Tuning an antibody Fv against histidinol-phosphate transaminase

The target is histidinol-phosphate transaminase from unclassified Nitrosopumilales, possibly just one domain of it: MALEKPKIMSDAVTTIKKERKRIIENLRKYDAFEVFGSKANFVLFDARGADSRIFTALIEQGISIRKLGKIGKHQGCLRVTVGTKEMNSKFLLAIRDLLE

The starting Fv, numbered sequentially along each chain: VH: EVQLVESGAEVKKPGASVKVSCKASGYTITKHGMHWVRQAPGQRLEWMGWIRKHSGDTKYSQKFQDRVTITRDTSASTAYMELSSLRSEDTAIYYCAREDSYLDRDNGYFTFGFLDYWGQGTLVTVSS VL: QSALTQPASVSGSPGQSITISCTGTSSDIGAYGAVSWFQQHPGKAPKLMLYDVSKRPSGVSSRFSGSKSGNTASLTISGLQAEDEADYYCSSLGRGFNWVFGGGTKLTVL

Computed backbone of the complex, before any changes:
């Protein structure tokens, strides 16, 4: 019982770290994005002038994303939660469908 | 140079199906979406649906969603539109049209999809 | 889906400027603001003249310009020429990723 809880938490943390890294690396392929480092269960990035169109398009595809807008000098910040591998892959594919 | 070449004209009876092909050259077919648009004689352009570039997911107009199927064969660089349960009102020219979109690297502006190249059109005639 | 509203016809003389309107709603033009314009000569496929309201593809004359205010987009053709006589269609990406075309406008050059 107690030993299963530490292992389950460790596997979840490892999965979040792997998936966060994968999201960051894929988003950084787009020069127009500024992707911030993160140790949390989300990824923050500045999509500049594209934030509103990206936000609306992702919401319409059922992908949960937050539009934060201006933060300091960054004019179009968006935040995506690090979810399951399947959810993250759906997000990354939707970004590719829009921008490539 | 980008080119879309559609299959030849078809004559069909009511109740049949038709499958129009659109062969793409000059680009990789999975890097652009493909739309299908029809135009009945003397009428306006009418959007039927599209297939997305990377995912291959489809979206159909509500009018056609029960009868239209859009697919592609990436190895043949060809998109297809199949319309079933044909009626005389389906007599039209059927166009494929390539979608492009891009993120402007200089100003960060996202330019949403536009139909930059069109096939020559395929006349489908539905008569008894 | 409802068509975008265009006038059925417009006319002008060579050298004049004309404007064709395209009126939609918050569900189409207002959703993404992504309006395109197409020229279609009889018996030919449509040709993209403008995209994203005002951007011209390579090879399209600067005589073709576009604008948008609210849910109404406009195509302006300056210096009208005989070969500009054609049907013109607007289109927009709308909510739910539904694409919508306008009803078309026949331009006559007299």
């Amino acid at each position: 019982m107690a030993l299963e809880k530490p292992k389950i938490m460790s596997d979840a943390v490892t999965t979040i770290k792997k998936e966060r890294k994968r999201i960051i690396e894929n988003l950084r392929k787009y020069d127009a994005f500024e992707v911030f480092g993160s140790k949390a269960n989300f990824v923050l990035f500045d999509a500049r002038g594209a934030d509103s169109r990206i936000f609306t398009a992702l919401i319409e595809q059922g992908i949960s994303i937050r539009k934060l807008g201006k933060i300091g000098k960054h004019q179009g910040c968006l935040r995506v939660t690090v979810g399951t591998k399947e959810m993250n892959s759906k997000f990354l594919l939707a970004i590719r469908d829009l921008l490539e | 140079e980008v080119q879309l070449v559609e299959s030849g004209a078809e004559v069909k009876k009511p109740g049949a199906s038709v499958k129009v092909s659109c062969k793409a050259s000059g680009y990789t077919i999975t890097k652009h979406g493909m739309h299908w648009v029809r135009q009945a004689p003397g009428q306006r352009l009418e959007w039927m649906g599209w297939i997305r570039k990377h995912s291959g997911d489809t979206k159909y107009s509500q009018k056609f969603q029960d009868r239209v199927t859009i697919t592609r064969d990436t190895s043949a660089s060809t998109a297809y539109m199949e319309l079933s349960s044909l009626r005389s009102e389906d007599t039209a020219i059927y166009y494929c049209a390539r979608e492009d979109s891009y993120l402007d690297r200089d100003n960060g502006y996202f330019t949403f999809g536009f139909l930059d190249y069109w096939g020559q059109g395929t006349l489908v005639t539905v008569s008894s | 889906q409802s068509a975008l509203t265009q006038p059925a016809s417009v006319s002008g003389s060579p050298g004049q400027s004309i404007t064709i309107s395209c009126t939609g709603t918050s569900s189409d033009i207002g959703a993404y603001g992504a309006v395109s314009w197409f020229q279609q000569h009889p018996g030919k496929a449509p040709k993209l003249m403008l995209y994203d309201v005002s951007k011209r593809p390579s090879g399209v004359s600067s005589r073709f310009s576009g604008s948008k205010s609210g849910n109404t987009a406009s195509l302006t053709i300056s210096g009208l020429q005989a070969e500009d006589e054609a049907d013109y269609y607007c289109s927009s990406l709308g909510r739910g990723f539904n694409w919508v075309f306008g009803g078309g406008t026949k331009l006559t050059v007299l």

All structures and changes in binding here are predictions, not measurements.

Round 1. The substitutions are heavy R52→K + heavy R105→Y + light F97→R. Heavy R52 hydrogen-bonds to target Q61 and rests on D97, heavy R105 touches target D31, and light F97 lies against target A57 and Q61. From what the model says, the trio likely diminishes binding sharply compared with the starting design, our first reference. No reliable complex emerges, and the blame can't be divided.

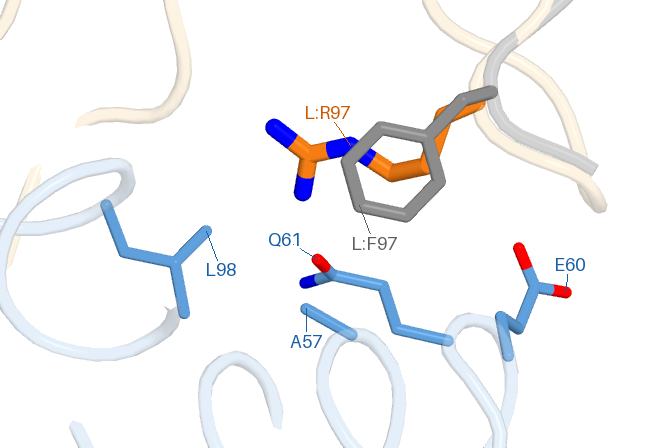
Light F97→R overlaid on the earlier pose by target A57, E60, Q61 and L98, with the old side chain gray, the new one orange and target residues blue. In every panel, a dashed line is a polar contact in that particular model; the description keeps to bonds found in a majority of the models.

Round 2. Light F97→Y adds a hydroxyl to the CDR-L3 ring that contacts target A57 and Q61. Carrying it, the binder is predicted to bind far worse than the reference. The model can't place it convincingly, so no contacts explain why. Perhaps the hydroxyl is hard to accommodate with these particular neighbours.

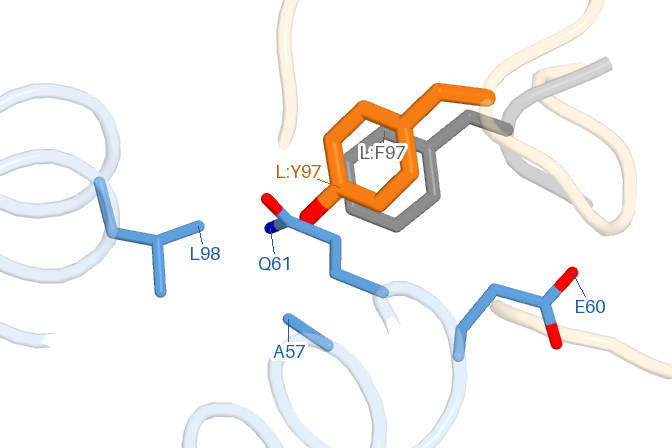
Light F97→Y beside target A57, E60, Q61 and L98.

Round 3. Heavy F112→L replaces a CDR-H3 ring that leans on target R53. This is predicted to leave the Fv a better binder, and it becomes the reference. Leucine keeps that contact, while heavy K53 loses a hydrogen bond to the target D97 backbone. The contacts don't explain the gain, though a smaller hydrophobic side chain may fit more comfortably.

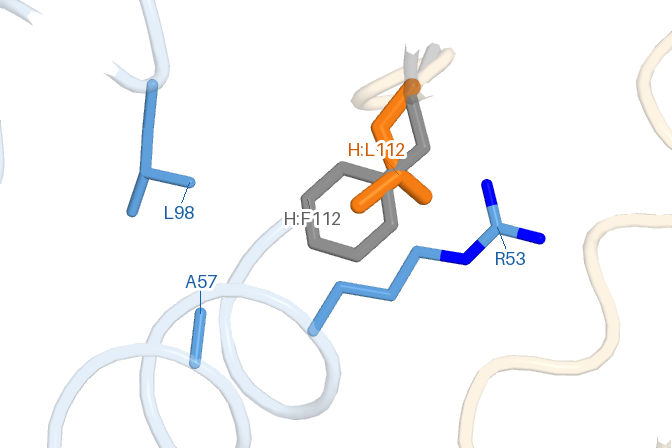
Heavy F112→L with target R53, A57 and L98.

Round 4. Next is heavy Y109→W + heavy F110→L + light F97→Y. Heavy Y109 hydrogen-bonds to target R53, heavy F110 sits against target A50, L98 and L99, and light F97 meets target A57 and Q61. Against the reference, the set likely wins on binding, so all three are carried forward. Heavy W109 packs against target R53, and heavy L110 keeps the hydrophobic contacts and also touches R53. Light Y97 contacts target A57 and L98, with its backbone bonding to E60. No single substitution can take the credit, but the tyrosine that fails in round 2 is evidently acceptable in these new surroundings.

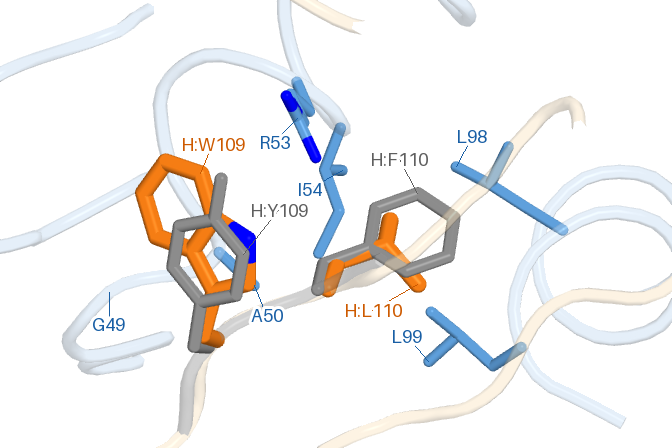
Heavy F110→L and Y109→W among target G49, A50, R53, I54, L98 and L99.

Round 5. Heavy L112→F restores the ring where leucine touches target R53. With it, the binder is expected to hold the target less firmly. Phenylalanine still reaches target R53, but light Y97 loses contact with target L98. The bulkier residue may disturb nearby packing, and leucine is now preferred in both backgrounds.

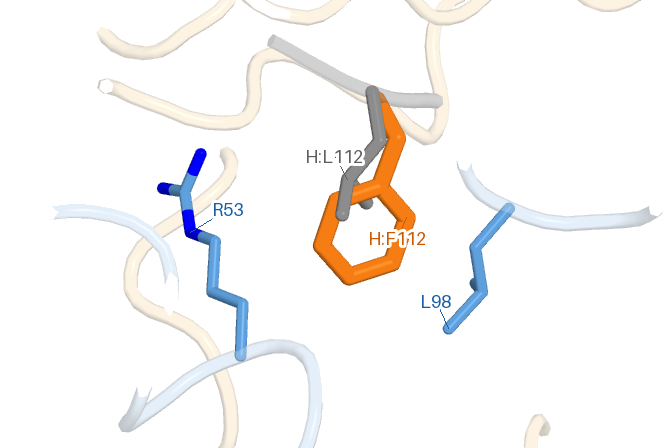
Heavy L112→F near target R53 and L98.

Round 6. Heavy H54→R changes a CDR-H2 histidine that hydrogen-bonds to target R96, bonds to D97 through its backbone, and touches both along with E100. In silico, affinity declines relative to the reference. Arginine forms a salt bridge with target E100 but gives up the R96 bond, and light Y97 slips off target A57 and L98. A positive charge beside target R96 may offset the new attraction.

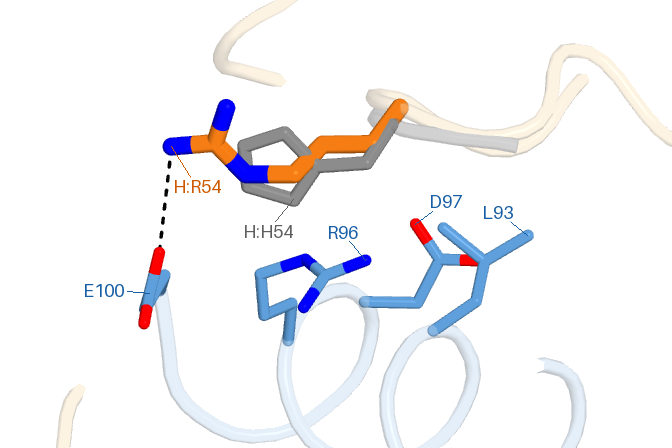
Heavy H54→R with target L93, R96, D97 and E100.

Round 7. Heavy L110→N puts an amide in place of the leucine nestled among target A50, R53, L98 and L99. The model suggests a large drop in binding and offers no trustworthy pose. Asparagine is about leucine's size, so the likely problem is burying a polar group against a mostly hydrophobic patch.

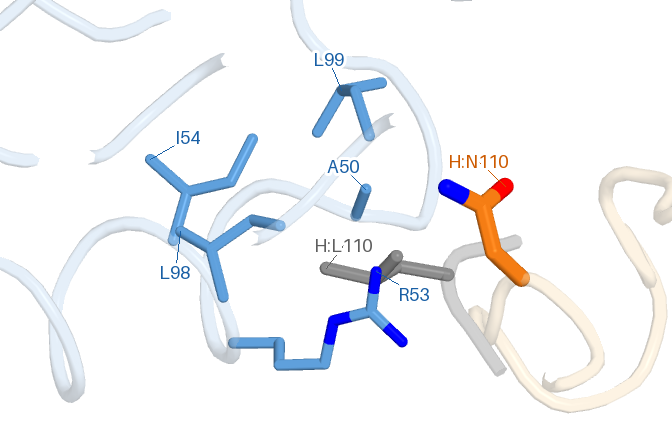
Heavy L110→N amid target A50, R53, I54, L98 and L99.

Round 8. This round combines heavy R52→H + heavy N107→G + light Y32→V. Heavy R52 rests on target D97, and heavy N107 only grazes target R48. Light Y32 covers target R53, T56 and A57 and hydrogen-bonds to E60. So changed, the Fv is predicted to bind much worse than the reference. Its placement is too uncertain to read contacts from, and any of the three could be responsible.

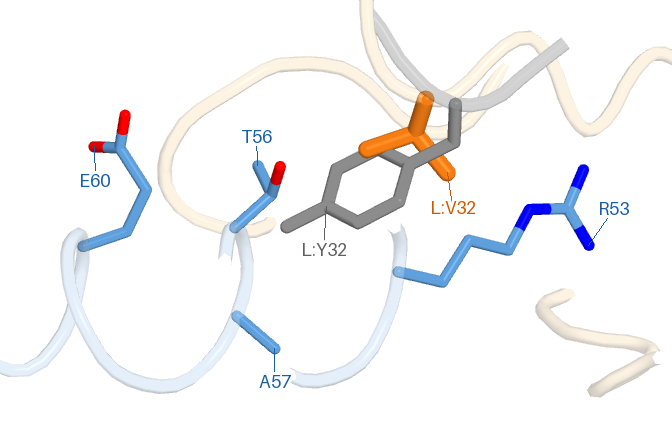
Light Y32→V by target R53, T56, A57 and E60.

Round 9. Light Y32→E swaps that same CDR-L1 ring, lying along the target helix from R53 to E60, for an acid. Binding is predicted to be essentially unchanged, and the reference stands. Glutamate keeps the backbone bond to target R53 and gains a hydrogen bond to S52, but the ring's packing and several backbone bonds elsewhere disappear. New contacts from heavy R52 to target Q61 and light Y97 to target E60 may compensate.

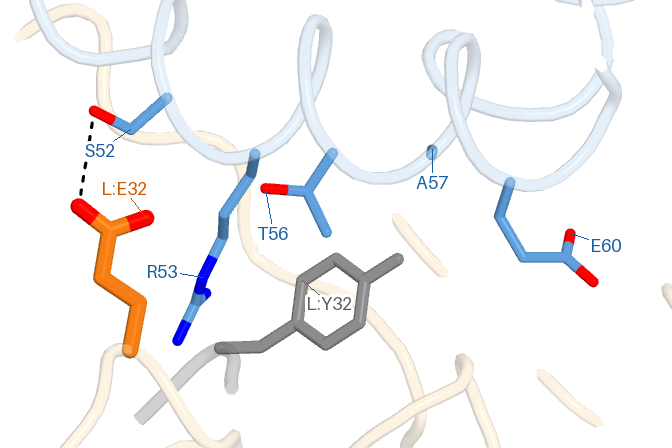
Light Y32→E with target S52, R53, T56, A57 and E60.

Round 10. The substitutions are heavy K53→R + H54→R + T111→S. Heavy K53 touches target D97 and E100 and bonds to the E100 backbone, heavy H54 bonds to target R96, and heavy T111 just brushes target R53. Against the reference, they likely tie on binding and are not kept. Heavy R53 bonds to the backbones of target D97, L98 and E100, whereas heavy R54 sits close to the like charge of target R96. A gain and a penalty may be cancelling.

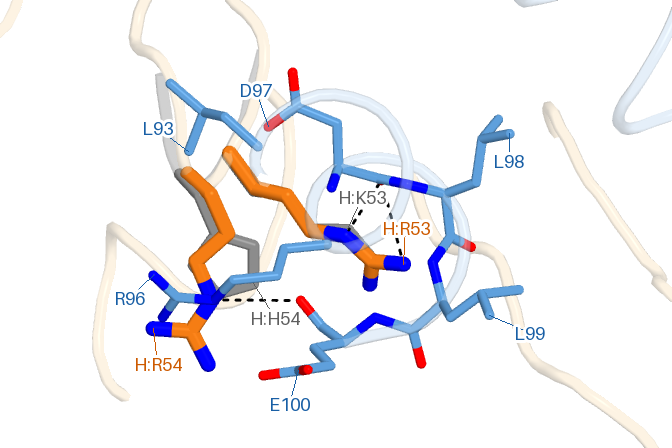
Heavy H54→R and K53→R beside target L93 and R96 through E100.

Round 11. Heavy S101→W enlarges a CDR-H3 serine that hydrogen-bonds to the target L98 backbone. The modelled binder holds the target far less firmly. Tryptophan does touch target L98, but heavy L110 loses that residue and heavy L103 loses target F33. The indole probably crowds out useful neighbours. Losing the serine's bond seems a lesser issue, since it also disappears in round 10's tie.

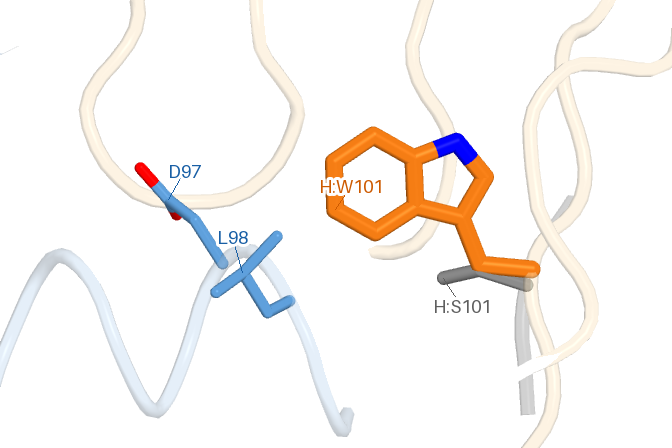
Heavy S101→W next to target D97 and L98.

Round 12. Heavy S55→V replaces a CDR-H2 serine that touches target L93 and bonds to D97 through both hydroxyl and backbone. Computed affinity falls below the reference. Valine keeps only the L93 contact, and heavy H54 loses its bonds to target R96 and D97. The small hydroxyl probably helps hold this loop against the aspartate, which valine cannot do.

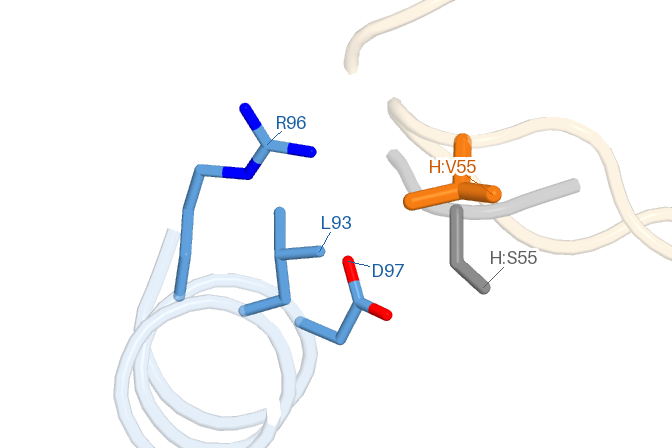
Heavy S55→V with target L93, R96 and D97.

Round 13. Heavy L110→W puts the largest side chain at the position facing target A50, R53, L98 and L99. According to the model, this likely weakens binding greatly, leaving no dependable pose. Leucine and phenylalanine both fit here, so tryptophan probably exceeds the available room.

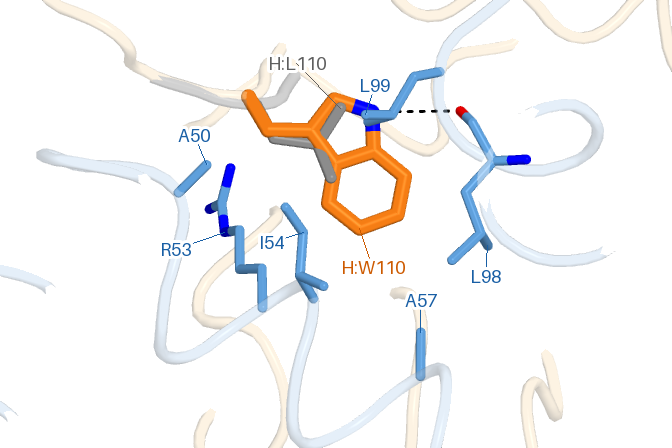
Heavy L110→W among target A50, R53, I54, A57, L98 and L99.

Round 14. Heavy G108→N adds a side chain where the CDR-H3 backbone hydrogen-bonds to the backbone of target A50. Carrying it, the binder is expected to bind far worse. Asparagine keeps that bond, adds one to target G49 and touches R48. However, heavy D106 loses its bond to target R48, heavy L103 leaves target F33, and light Y32 loses its bond to target A57. The loop may need glycine's compactness or backbone freedom.

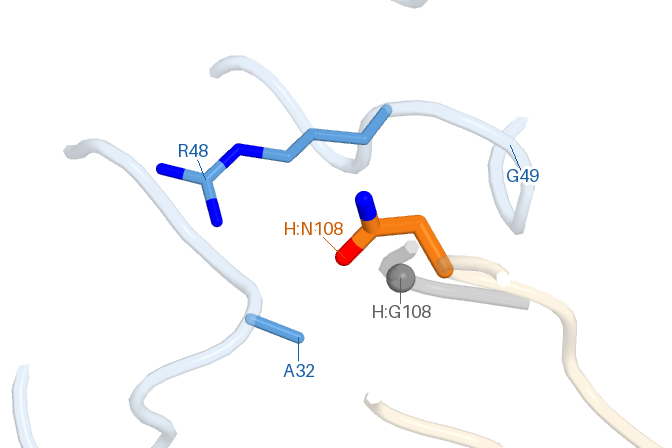
Heavy G108→N near target A32, R48 and G49.

Round 15. Heavy D106→E lengthens an acid whose backbone bonds to target R48. This is predicted to leave binding about where it was, so aspartate stays. The bond persists, presumably because it doesn't depend on side-chain length.

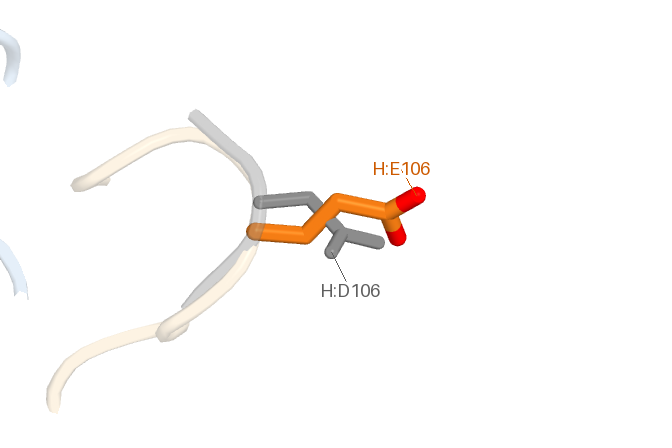
Heavy D106→E, with no target residue close enough to be drawn.

Round 16. Heavy K53→R, by itself, changes the lysine that lies against target D97 and E100 and bonds to the E100 backbone. It likely beats the reference on binding and is carried forward. Arginine bonds to the backbones of target D97, L98 and E100, and heavy H54 gains a bond to E100, although heavy S101 loses its bond to target L98. The guanidinium group probably suits the exposed carbonyls at this helix end, which supports the cancellation reading of round 10.

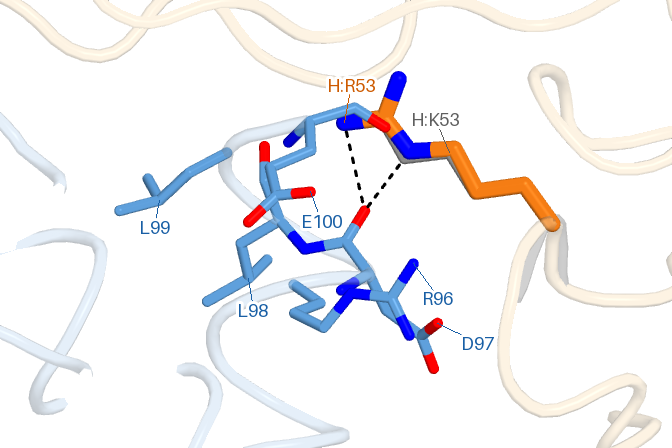
Heavy K53→R beside target R96, D97, L98, L99 and E100.

Round 17. Heavy L103→W enlarges the CDR-H3 leucine contacting target A32, F33 and L99. With it, the binder is predicted to hold on about as firmly, and leucine stays. Tryptophan keeps target A32 but shifts toward R48 and A50. Heavy D106 and G108 lose their backbone bonds and heavy L110 loses target L99, so the new packing seems merely to balance the losses.

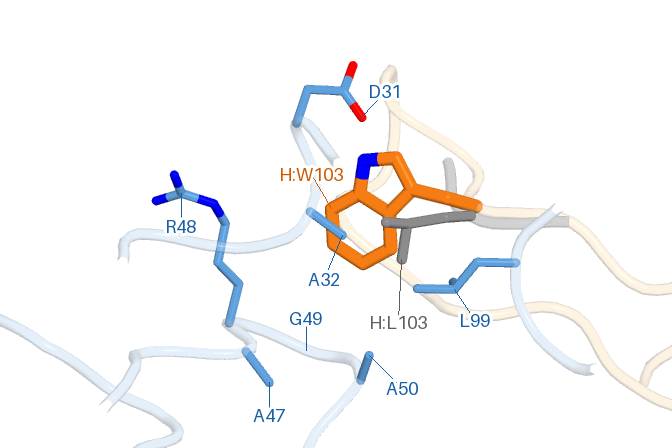
Heavy L103→W with target D31, A32, A47 through A50, and L99.

Round 18. The substitutions are heavy L103→F + L110→G + L112→G. These leucines respectively contact target A32, F33 and L99; A50, L98 and L99; and R53. In silico, affinity drops far below the reference, with no credible complex. Removing two hydrophobic side chains is a plausible cause, though the three effects can't be separated.

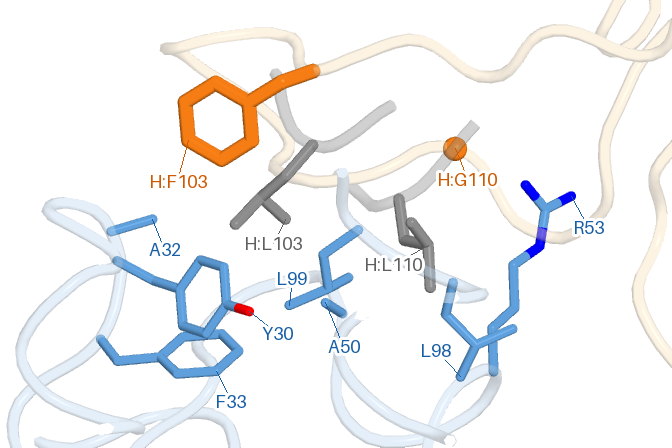
Heavy L103→F and L110→G overlaid on the earlier pose, with target Y30, A32, F33, A50, R53, L98 and L99.

The best design is the one from round 16, carrying heavy K53→R + Y109→W + F110→L + F112→L and light F97→Y. It has a confidently modelled interface and is predicted to bind far better than the start.

Its sequence is: VH: EVQLVESGAEVKKPGASVKVSCKASGYTITKHGMHWVRQAPGQRLEWMGWIRRHSGDTKYSQKFQDRVTITRDTSASTAYMELSSLRSEDTAIYYCAREDSYLDRDNGWLTLGFLDYWGQGTLVTVSS VL: QSALTQPASVSGSPGQSITISCTGTSSDIGAYGAVSWFQQHPGKAPKLMLYDVSKRPSGVSSRFSGSKSGNTASLTISGLQAEDEADYYCSSLGRGYNWVFGGGTKLTVL

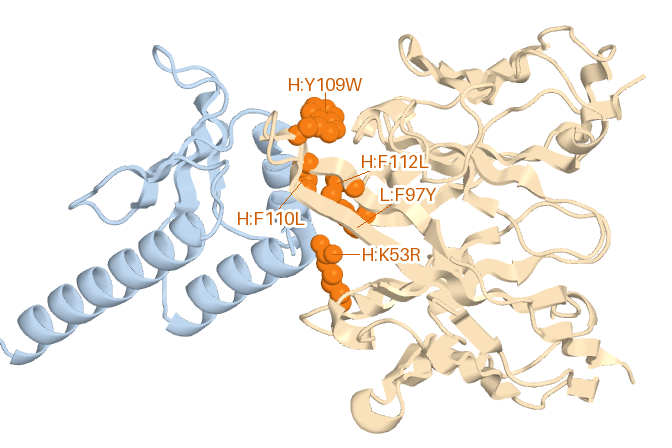
The whole final complex, with the target pale blue, the binder pale orange and side chains that differ from the start as orange spheres.

The predictions favor a medium-sized hydrophobic residue at heavy 110 against target A50, L98 and L99, with leucine at heavy 103 reaching target F33. Target R53 is flanked by heavy W109 and L112 and forms a salt bridge with light D52. At the target's D97 to E100 helix end, the preferred arrangement is arginine at heavy 53, histidine at heavy 54 and serine at heavy 55. Light 32 and heavy 103 and 106 tolerate the single changes tried, while tyrosine at light 97 depends on its surroundings.

The predictions argue against asparagine or tryptophan at heavy 110, phenylalanine at heavy 112, added bulk at heavy 101 or 108, arginine at heavy 54 beside target R96, and losing the hydroxyl at heavy 55.